# Tuning an antibody against an RWD domain

The target is an RWD domain-containing protein from Protostomia, and the sequence may be just one domain of it. The site is a mostly helical surface bordered by loops, mixing hydrophobic and charged side chains. The binder is an antibody Fv with a heavy and a light chain.

Target sequence: MACLARLKEDIRVLETAFPRVHNRFQVLTATVDELTCRFIGRNGEKFDVQANITETYPQTAPIWFSDSEDASTLGIVGELANTKPEQFNILYQTKLLIEGYADSMI

Starting antibody: VH: QVQLQQPGTELVNPGASLKMSCKTSGYIFTDFILHWVKQTPGQGLEWIGAIDPEDGKTSYSQKFKGKATLTTDTSSSTAYMQLSSLTSEDSAVYYCAREFFLAMDYWGQGTSVTVSS VL: QIVLTQSPSSLAVSVGEKVTLSCKSSQSLLDKEKGLNMLAWYQQKSGRSPKLLLHWGYLRNSGVPDRFTGSGSGTDFTLTISSVKAEDLAVYYCQQFGELPLTFGGGTKLEIK

Computed backbone of the complex, before any changes:
Amino acid sequence: MACLARLKEDIRVLETAFPRVHNRFQVLTATVDELTCRFIGRNGEKFDVQANITETYPQTAPIWFSDSEDASTLGIVGELANTKPEQFNILYQTKLLIEGYADSMI
Amino acid sequence: QVQLQQPGTELVNPGASLKMSCKTSGYIFTDFILHWVKQTPGQGLEWIGAIDPEDGKTSYSQKFKGKATLTTDTSSSTAYMQLSSLTSEDSAVYYCAREFFLAMDYWGQGTSVTVSS
Amino acid sequence: QIVLTQSPSSLAVSVGEKVTLSCKSSQSLLDKEKGLNMLAWYQQKSGRSPKLLLHWGYLRNSGVPDRFTGSGSGTDFTLTISSVKAEDLAVYYCQQFGELPLTFGGGTKLEIK
Repeated sequence: MACLARLKEDIRVLETAFPRVHNRFQVLTATVDELTCRFIGRNGEKFDVQANITETYPQTAPIWFSDSEDASTLGIVGELANTKPEQFNILYQTKLLIEGYADSMI
Repeated sequence: QVQLQQPGTELVNPGASLKMSCKTSGYIFTDFILHWVKQTPGQGLEWIGAIDPEDGKTSYSQKFKGKATLTTDTSSSTAYMQLSSLTSEDSAVYYCAREFFLAMDYWGQGTSVTVSS
Repeated sequence: QIVLTQSPSSLAVSVGEKVTLSCKSSQSLLDKEKGLNMLAWYQQKSGRSPKLLLHWGYLRNSGVPDRFTGSGSGTDFTLTISSVKAEDLAVYYCQQFGELPLTFGGGTKLEIK
């Protein structure tokens, strides 16, 4: 499957699974070159993370970053930089993001 | 790590009711729908129903309406299924499973229910 | 309700062989708006709970080897194991999530010669 076609399928799955239904995790934007996600903490705080999606998706991982100063958010973003090739797809990446926030207890 | 813990075995009398548990850990309980599935050698895997822990909303397969009742306790992150008026046809393994991306990504180990007689 | 028919009901193969398992749905599982197929595949080893292999017809779950691939659309779906290993001994189930009630196929038992 061509990289772009696979990415478009993965984006559609992501948007179908997370249209806003689960209030703690939201996909704010999803395009062929970027993804913005929002996690809502237990007290209503919002934590935004962004990813640049590379041309060789999914053979290369998205590059995640955040403008947040929150230490837990920065730690989770750092952990996404150490994923394995079978985890590089955006669906697995968002699963890891959600699980990272759950472990951080924010 | 996501875990769904179920009791291993239950031996029960015909006509009784049984309430079995599915204790979850490693994720935010209220963010994910939980499914219950019955497995028998003759009928394979059968979907019983689902519960959304956020609001307690349930859905049931028609076959299990009146037989199964799904509830949750958010304070203990535990889901429950009660089976009523047990018969030998209720002897089966019962699984709870978490929904992720509309599929069941984590499953409990299953509760083996034997209805004697 | 949607009926899923799996074939063959069982088969035996040697390690290293390619295996193709079929799942046919009584109605289309293609979500026309999204262009996605609402089908999952599970592996169940004896005495164990089911394990999610693929969802959405193509997407491998975490930790699933790349020798497992899914294909097909609409009513006809295929799970392929490109080079079978001894640990692939299991029953394989397809499951639809396009409408309630959720339904499973009858399973295909894969045995290793």

All structures and binding effects here are predicted by computer, not measured in a laboratory. Residues are numbered sequentially along each chain, not by an antibody scheme. Each step makes substitutions in the incumbent, the best design so far, and is compared with it.

## Step 1. What comes of changing heavy phenylalanine 32 to tyrosine and light phenylalanine 97 to serine?

Computed binding goes down, and the starting design stays. Heavy Phe32, in CDR-H1, rests against target Ile98, while light Phe97 has no lasting target contact. A hydroxyl may be unwelcome beside isoleucine, but the variant cannot be placed reliably and either substitution could be responsible.

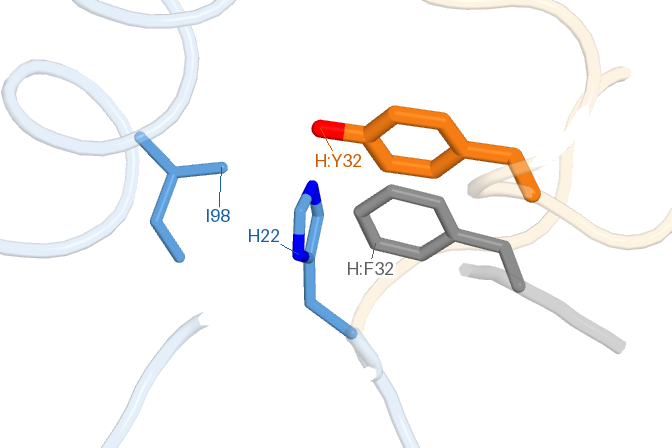
Heavy phenylalanine 32 to tyrosine near target His22 and Ile98, with the old side chain gray, the new one orange and target residues blue. The close-ups each come from a single predicted structure, whose polar contacts are dashed; only those that persist from model to model count as bonds in the text.

## Step 2. How about heavy phenylalanine 100 to tyrosine with light leucine 36 to tyrosine?

The pair is a predicted loss. In the incumbent, heavy Phe100 lies against target Lys95 and Ile98, and light Leu36 against target Arg12 and Val13. Both replacements add size and polarity where nonpolar side chains already fit, a plausible cost, although the new pose is uncertain.

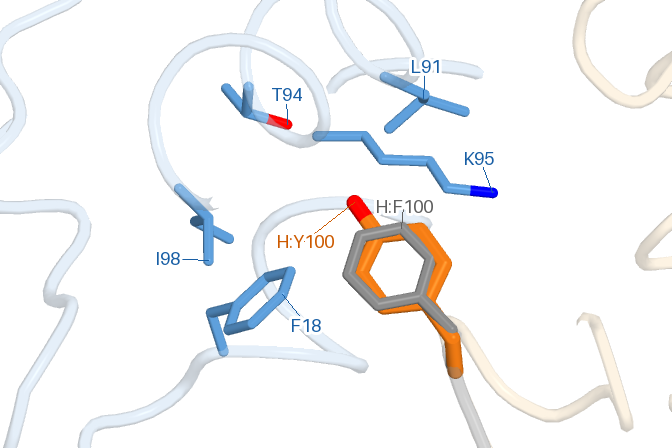
Heavy phenylalanine 100 to tyrosine, overlaid on the earlier pose, near target Lys95 and Ile98.

## Step 3. What follows from heavy aspartate 31 to glutamate and heavy phenylalanine 101 to proline?

This variant is less likely to bind, by the model, and has no dependable pose. Heavy Asp31 forms a salt bridge with target Arg24, and glutamate keeps the charge but lengthens the reach. Heavy Phe101, in CDR-H3, covers target Leu14, Ala17, Phe18 and Leu91. Proline probably cannot fill that hydrophobic patch, and it also constrains the backbone.

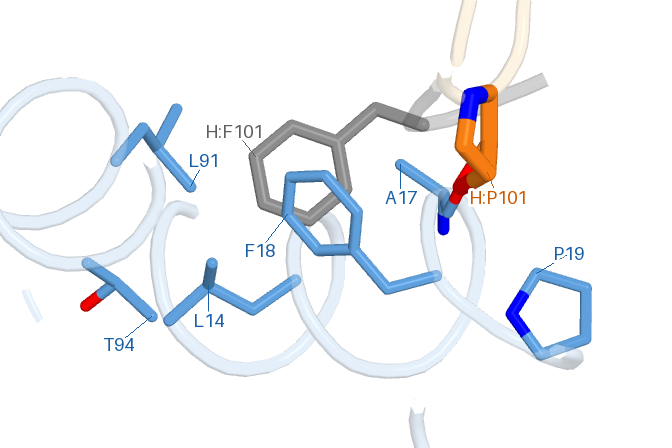
Heavy phenylalanine 101 to proline beside target Leu14, Ala17, Phe18 and Leu91.

## Step 4. What do heavy tyrosine 27 to valine and heavy phenylalanine 101 to methionine do?

They give a predicted gain, and the variant becomes the incumbent. Heavy Val27 only grazes target Ala102, as the tyrosine did. Heavy Met101 keeps target Ala17, Phe18 and Leu91 but lets go of Leu14, while heavy Val2 gains contact with target Glu99. Flexible methionine may follow the patch better than a rigid ring, though the two substitutions cannot be credited separately.

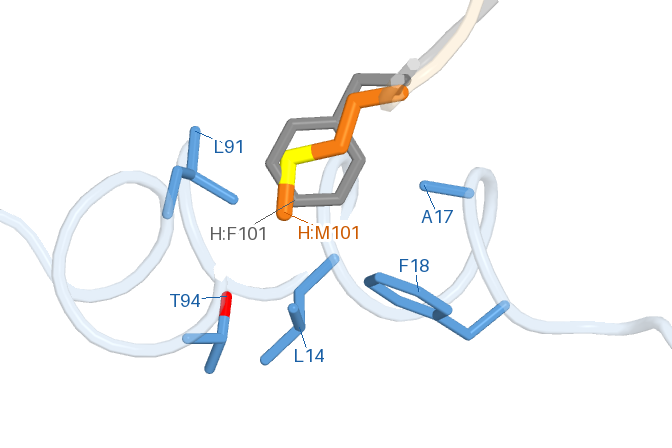
Heavy phenylalanine 101 to methionine beside target Leu14, Ala17, Phe18 and Leu91.

## Step 5. What about heavy aspartate 52 to asparagine, heavy aspartate 105 to arginine and light leucine 36 to arginine?

Computed binding falls sharply, so the incumbent stands. Heavy Asp52 merely brushes target His22, but heavy Asp105 pairs with target Lys95, and light Leu36 sits against target Arg12 and Val13. Each new arginine would bring positive charge toward positive charge. Repulsion is a reasonable guess, with no trustworthy pose to check it against.

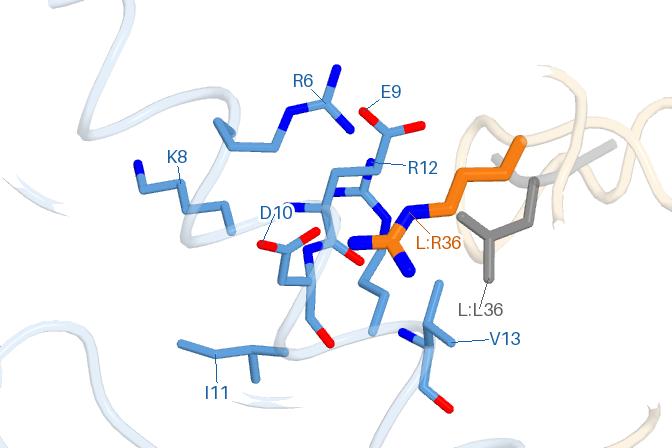
Light leucine 36 to arginine, overlaid on the earlier pose, near target Arg12 and Val13.

## Step 6. How does the design take heavy aspartate 31 to proline and light leucine 59 to glutamine?

It is predicted to bind more weakly, and its placement is unresolved. In the incumbent, heavy Asp31 touches target Arg24, and light Leu59, in CDR-L2, touches target Leu91. Proline removes a complementary charge and glutamine makes a hydrophobic contact polar, so either could hurt.

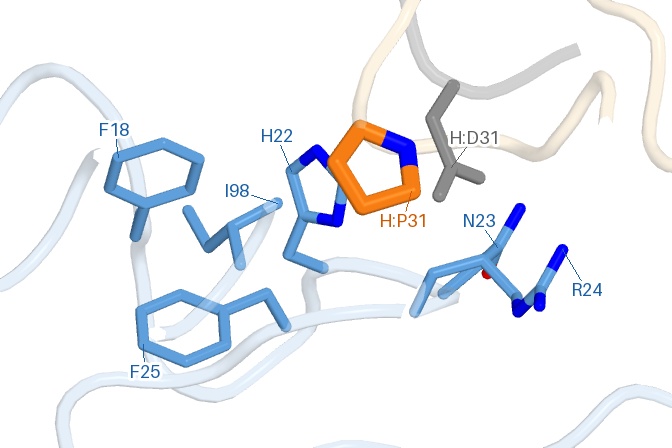
Heavy aspartate 31 to proline near target His22 and Arg24.

## Step 7. Where do heavy leucine 102 to isoleucine and light tyrosine 58 to isoleucine lead?

They lead to a large predicted loss, with no reliable pose. Heavy Leu102 has no persistent target contact, and light Tyr58 only skims target Arg6 and Glu9, so the contacts do not explain the drop. Isoleucine branches close to the backbone and might disturb either loop.

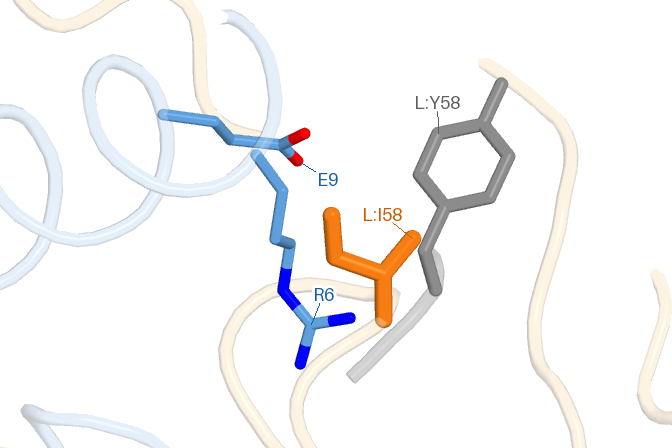
Light tyrosine 58 to isoleucine near target Arg6 and Glu9.

## Step 8. What is the effect of light tryptophan 56 to histidine and light serine 62 to tyrosine?

Computed binding is essentially unchanged, and the incumbent stays. The smaller light His56 keeps target Val13 but loses Thr16. Light Ser62 hydrogen-bonds to target Tyr92, whereas Tyr62 leans on that residue and bonds to target Gln87.

Elsewhere, heavy Met101 reaches target Val13, light Tyr58 bonds to target Glu9, and light Leu59 trades target Leu91 for Arg6. Gains and losses appear to cancel.

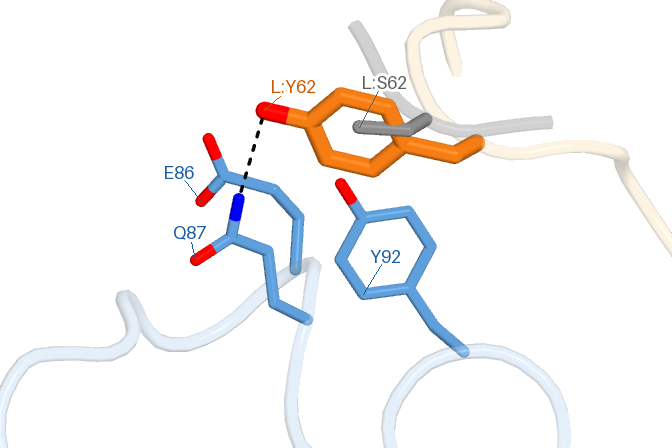
Light serine 62 to tyrosine beside target Gln87 and Tyr92.

## Step 9. What happens with heavy isoleucine 28 to phenylalanine and light leucine 36 to isoleucine?

The variant is far less likely to bind, by the model. Heavy Ile28 fits against target Arg24 and Ala102, and light Leu36 against target Arg12 and Val13. Both positions remain hydrophobic, which suggests that shape matters at one or both, but the new geometry is too uncertain to show a clash.

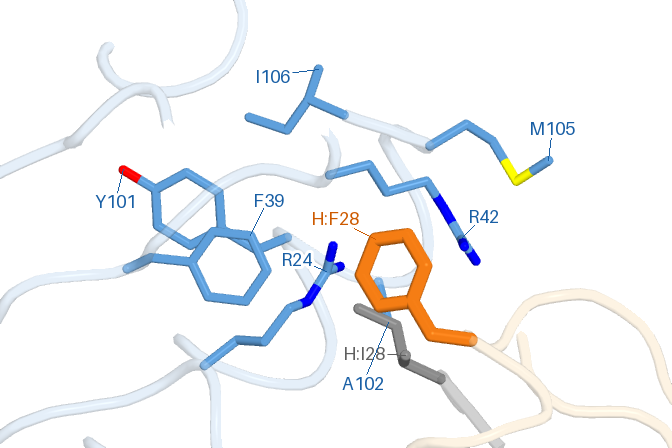
Heavy isoleucine 28 to phenylalanine near target Arg24, Ala102 and Met105.

## Step 10. How do heavy methionine 101 to leucine and light leucine 59 to isoleucine fare?

Predicted binding weakens, and no firm pose emerges. Heavy Met101 and light Leu59 both touch target Leu91, with the methionine also covering target Ala17 and Phe18. Adding or moving a branch may spoil this shared fit even though the chemistry stays nonpolar.

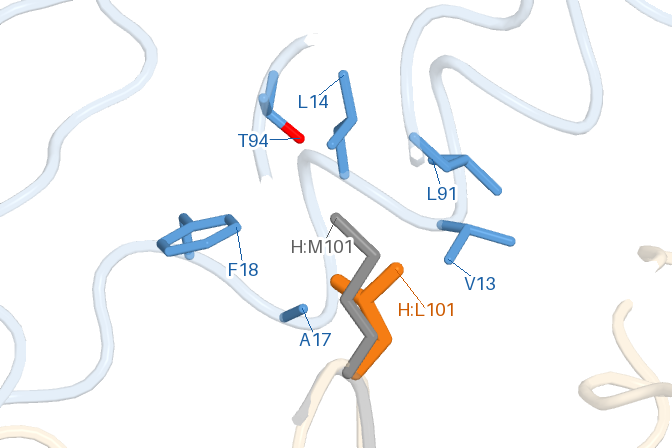
Heavy methionine 101 to leucine beside target Ala17, Phe18 and Leu91.

## Step 11. What results from heavy aspartate 31 to arginine, heavy phenylalanine 32 to histidine and heavy arginine 98 to glycine?

The result is a predicted loss with an unsettled pose. Heavy Arg31 would put a like charge by target Arg24, and heavy His32 makes a ring that grazes target Ile98 more polar. Removing heavy Arg98 would ease repulsion from target Lys95 but sacrifice a salt bridge to target Glu99. The costs seem to outweigh that relief.

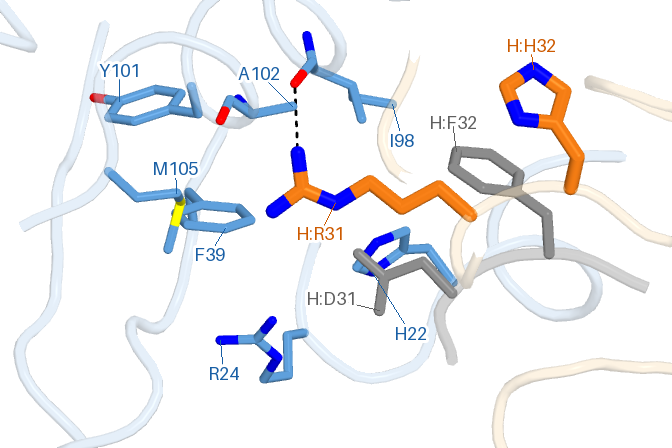
Heavy aspartate 31 to arginine and heavy phenylalanine 32 to histidine near target His22, Arg24 and Ile98.

## Step 12. What do heavy glycine 26 to lysine and light tyrosine 58 to arginine bring?

Predicted binding holds about level, so neither is kept. Heavy Gly26 brushes target Ala102 and Asp103, and the lysine brushes only Asp103. Light Arg58 turns a faint contact with target Glu9 into a salt bridge. Exposed ion pairs compete with water, which may be why this one brings no net benefit.

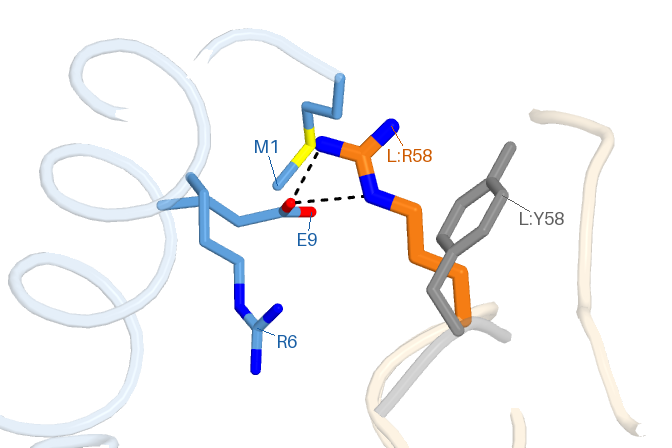
Light tyrosine 58 to arginine near target Arg6 and Glu9.

## Step 13. How about heavy methionine 101 to asparagine, light leucine 36 to alanine and light leucine 59 to tyrosine?

The design is predicted to bind much more weakly and cannot be positioned with confidence. Three nonpolar contacts change at once. Heavy Asn101 offers an amide to the patch around target Phe18, light Ala36 shrinks beside target Val13, and light Tyr59 adds bulk at target Leu91. Any of these could contribute.

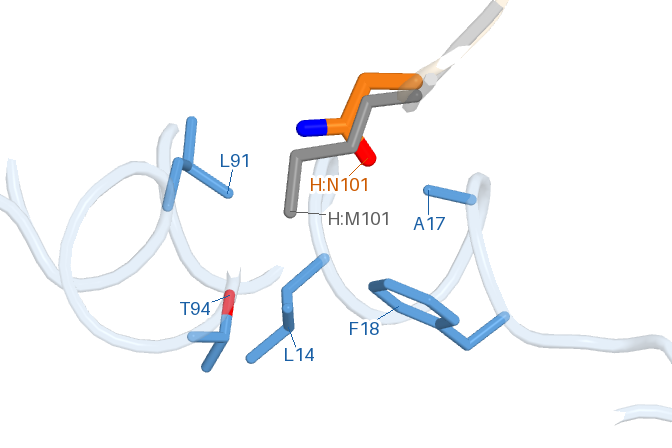
Heavy methionine 101 to asparagine, overlaid on the earlier pose, near target Ala17, Phe18 and Leu91.

## Step 14. What comes of heavy aspartate 52 to asparagine with light tyrosine 58 to phenylalanine?

Computed binding goes up, making this the incumbent. The pose shifts: light Phe58 lies against target Leu91, whereas the tyrosine skimmed target Arg6 and Glu9. Losing the hydroxyl plausibly suits this hydrophobic neighbor. Heavy Asn52 gives up the aspartate's faint touch on target His22, though it may still contribute indirectly.

Heavy Ile28 leaves target Ala102 and gains Arg42 and Met105, and heavy Phe32 meets target His22. Heavy Val2 loses target Glu99, while heavy Arg98 escapes the like charge of target Lys95.

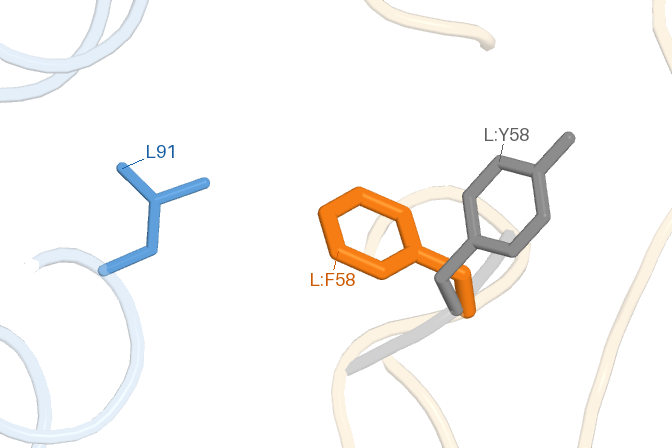
Light tyrosine 58 to phenylalanine beside target Leu91, with the old binder overlaid on the new pose.

## Step 15. What follows from heavy valine 27 to tyrosine, light lysine 34 to leucine and light methionine 38 to leucine?

This variant is more likely to bind, by the model, and all three substitutions carry forward. Light Lys34, in CDR-L1, touches target Ala17 and makes a backbone hydrogen bond to target Thr16, but sits near the positive target Arg20. Leucine lacks that bond and rests against both Ala17 and Arg20, so relief of repulsion is a plausible explanation.

Heavy position 27, now back to its starting residue, still only grazes the target, and light position 38 has no stable contact before or after. Light His55 gains a hydrogen bond to target Lys95, while heavy Phe32 loses target His22.

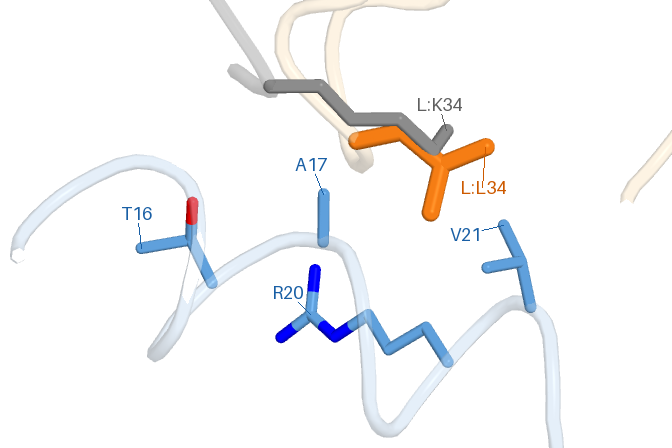
Light lysine 34 to leucine beside target Thr16, Ala17 and Arg20.

## Step 16. What do light aspartate 31 to asparagine and light leucine 102 to valine do?

They produce a large predicted gain and are both kept. Neither position holds a steady target contact before or after, so the effect is presumably indirect, perhaps through loop shape or how the two chains sit together.

Heavy Gly26 gains a backbone-to-backbone hydrogen bond with target Ser104, and heavy Asp31 now touches and hydrogen-bonds to target His22. Heavy Leu102 loses contact with target Val21, and the bond from light His55 to target Lys95 disappears.

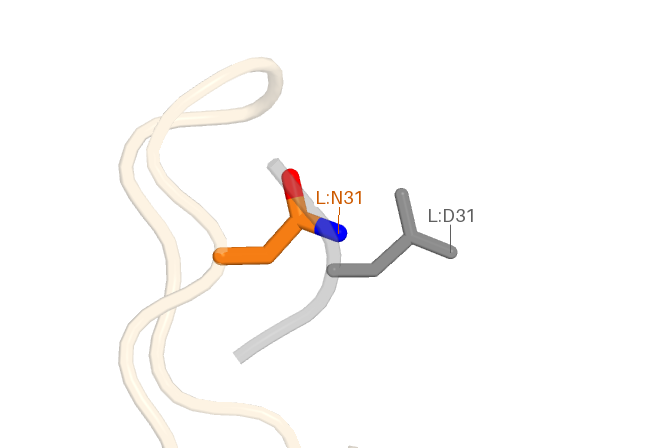
Light aspartate 31 to asparagine, with no target residue close enough to draw.

## The resulting design

The design from step 16 is the best overall. It is predicted to bind much more tightly than the start, and its modelled interface is confident. It carries heavy Asn52 and Met101, and light Asn31, Leu34, Leu38, Phe58 and Val102.

Final antibody: VH: QVQLQQPGTELVNPGASLKMSCKTSGYIFTDFILHWVKQTPGQGLEWIGAINPEDGKTSYSQKFKGKATLTTDTSSSTAYMQLSSLTSEDSAVYYCAREFMLAMDYWGQGTSVTVSS VL: QIVLTQSPSSLAVSVGEKVTLSCKSSQSLLNKELGLNLLAWYQQKSGRSPKLLLHWGFLRNSGVPDRFTGSGSGTDFTLTISSVKAEDLAVYYCQQFGELPVTFGGGTKLEIK

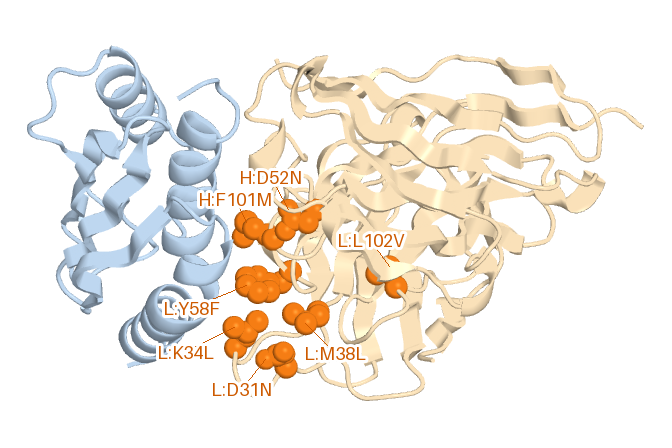
The final complex, with the target pale blue, the binder pale orange and side chains that differ from the start as orange spheres.

## What this target wants from a binder

The predictions favor a well-fitted nonpolar center. Flexible heavy Met101 meets target Phe18, Val21 and Lys95, and aromatic heavy Phe100 spans target Val21, Lys95, Ile98 and Glu99. Light Phe58 and Leu59 share target Leu91, light Trp56 lies on target Phe18, and light Leu36 covers target Val13. Heavy Ile28 adds hydrophobic contact at target Met105, and heavy Phe32 at target His22 and Ala102.

Around that center, they favor complementary charges: heavy Asp31 with target Arg24, heavy Arg98 with target Asp103, and light Glu33 with target Arg20, alongside a neutral light Leu34. Hydrogen bonds complete the rim, from heavy Gly26 to target Ser104, from the backbone of light Leu34 and Gly35 to target Arg12, and from light Ser62 to target Lys95 and Glu99.

The predictions argue against positive charge near target Arg12, Arg20, Arg24 or Lys95, and against proline or a small polar residue at heavy position 101. Every variant replacing heavy Asp31 or Phe32, or light Leu36 or Leu59, is a predicted loss, even when the swap is conservative. No substitution is tested alone, however, so these preferences remain inferences.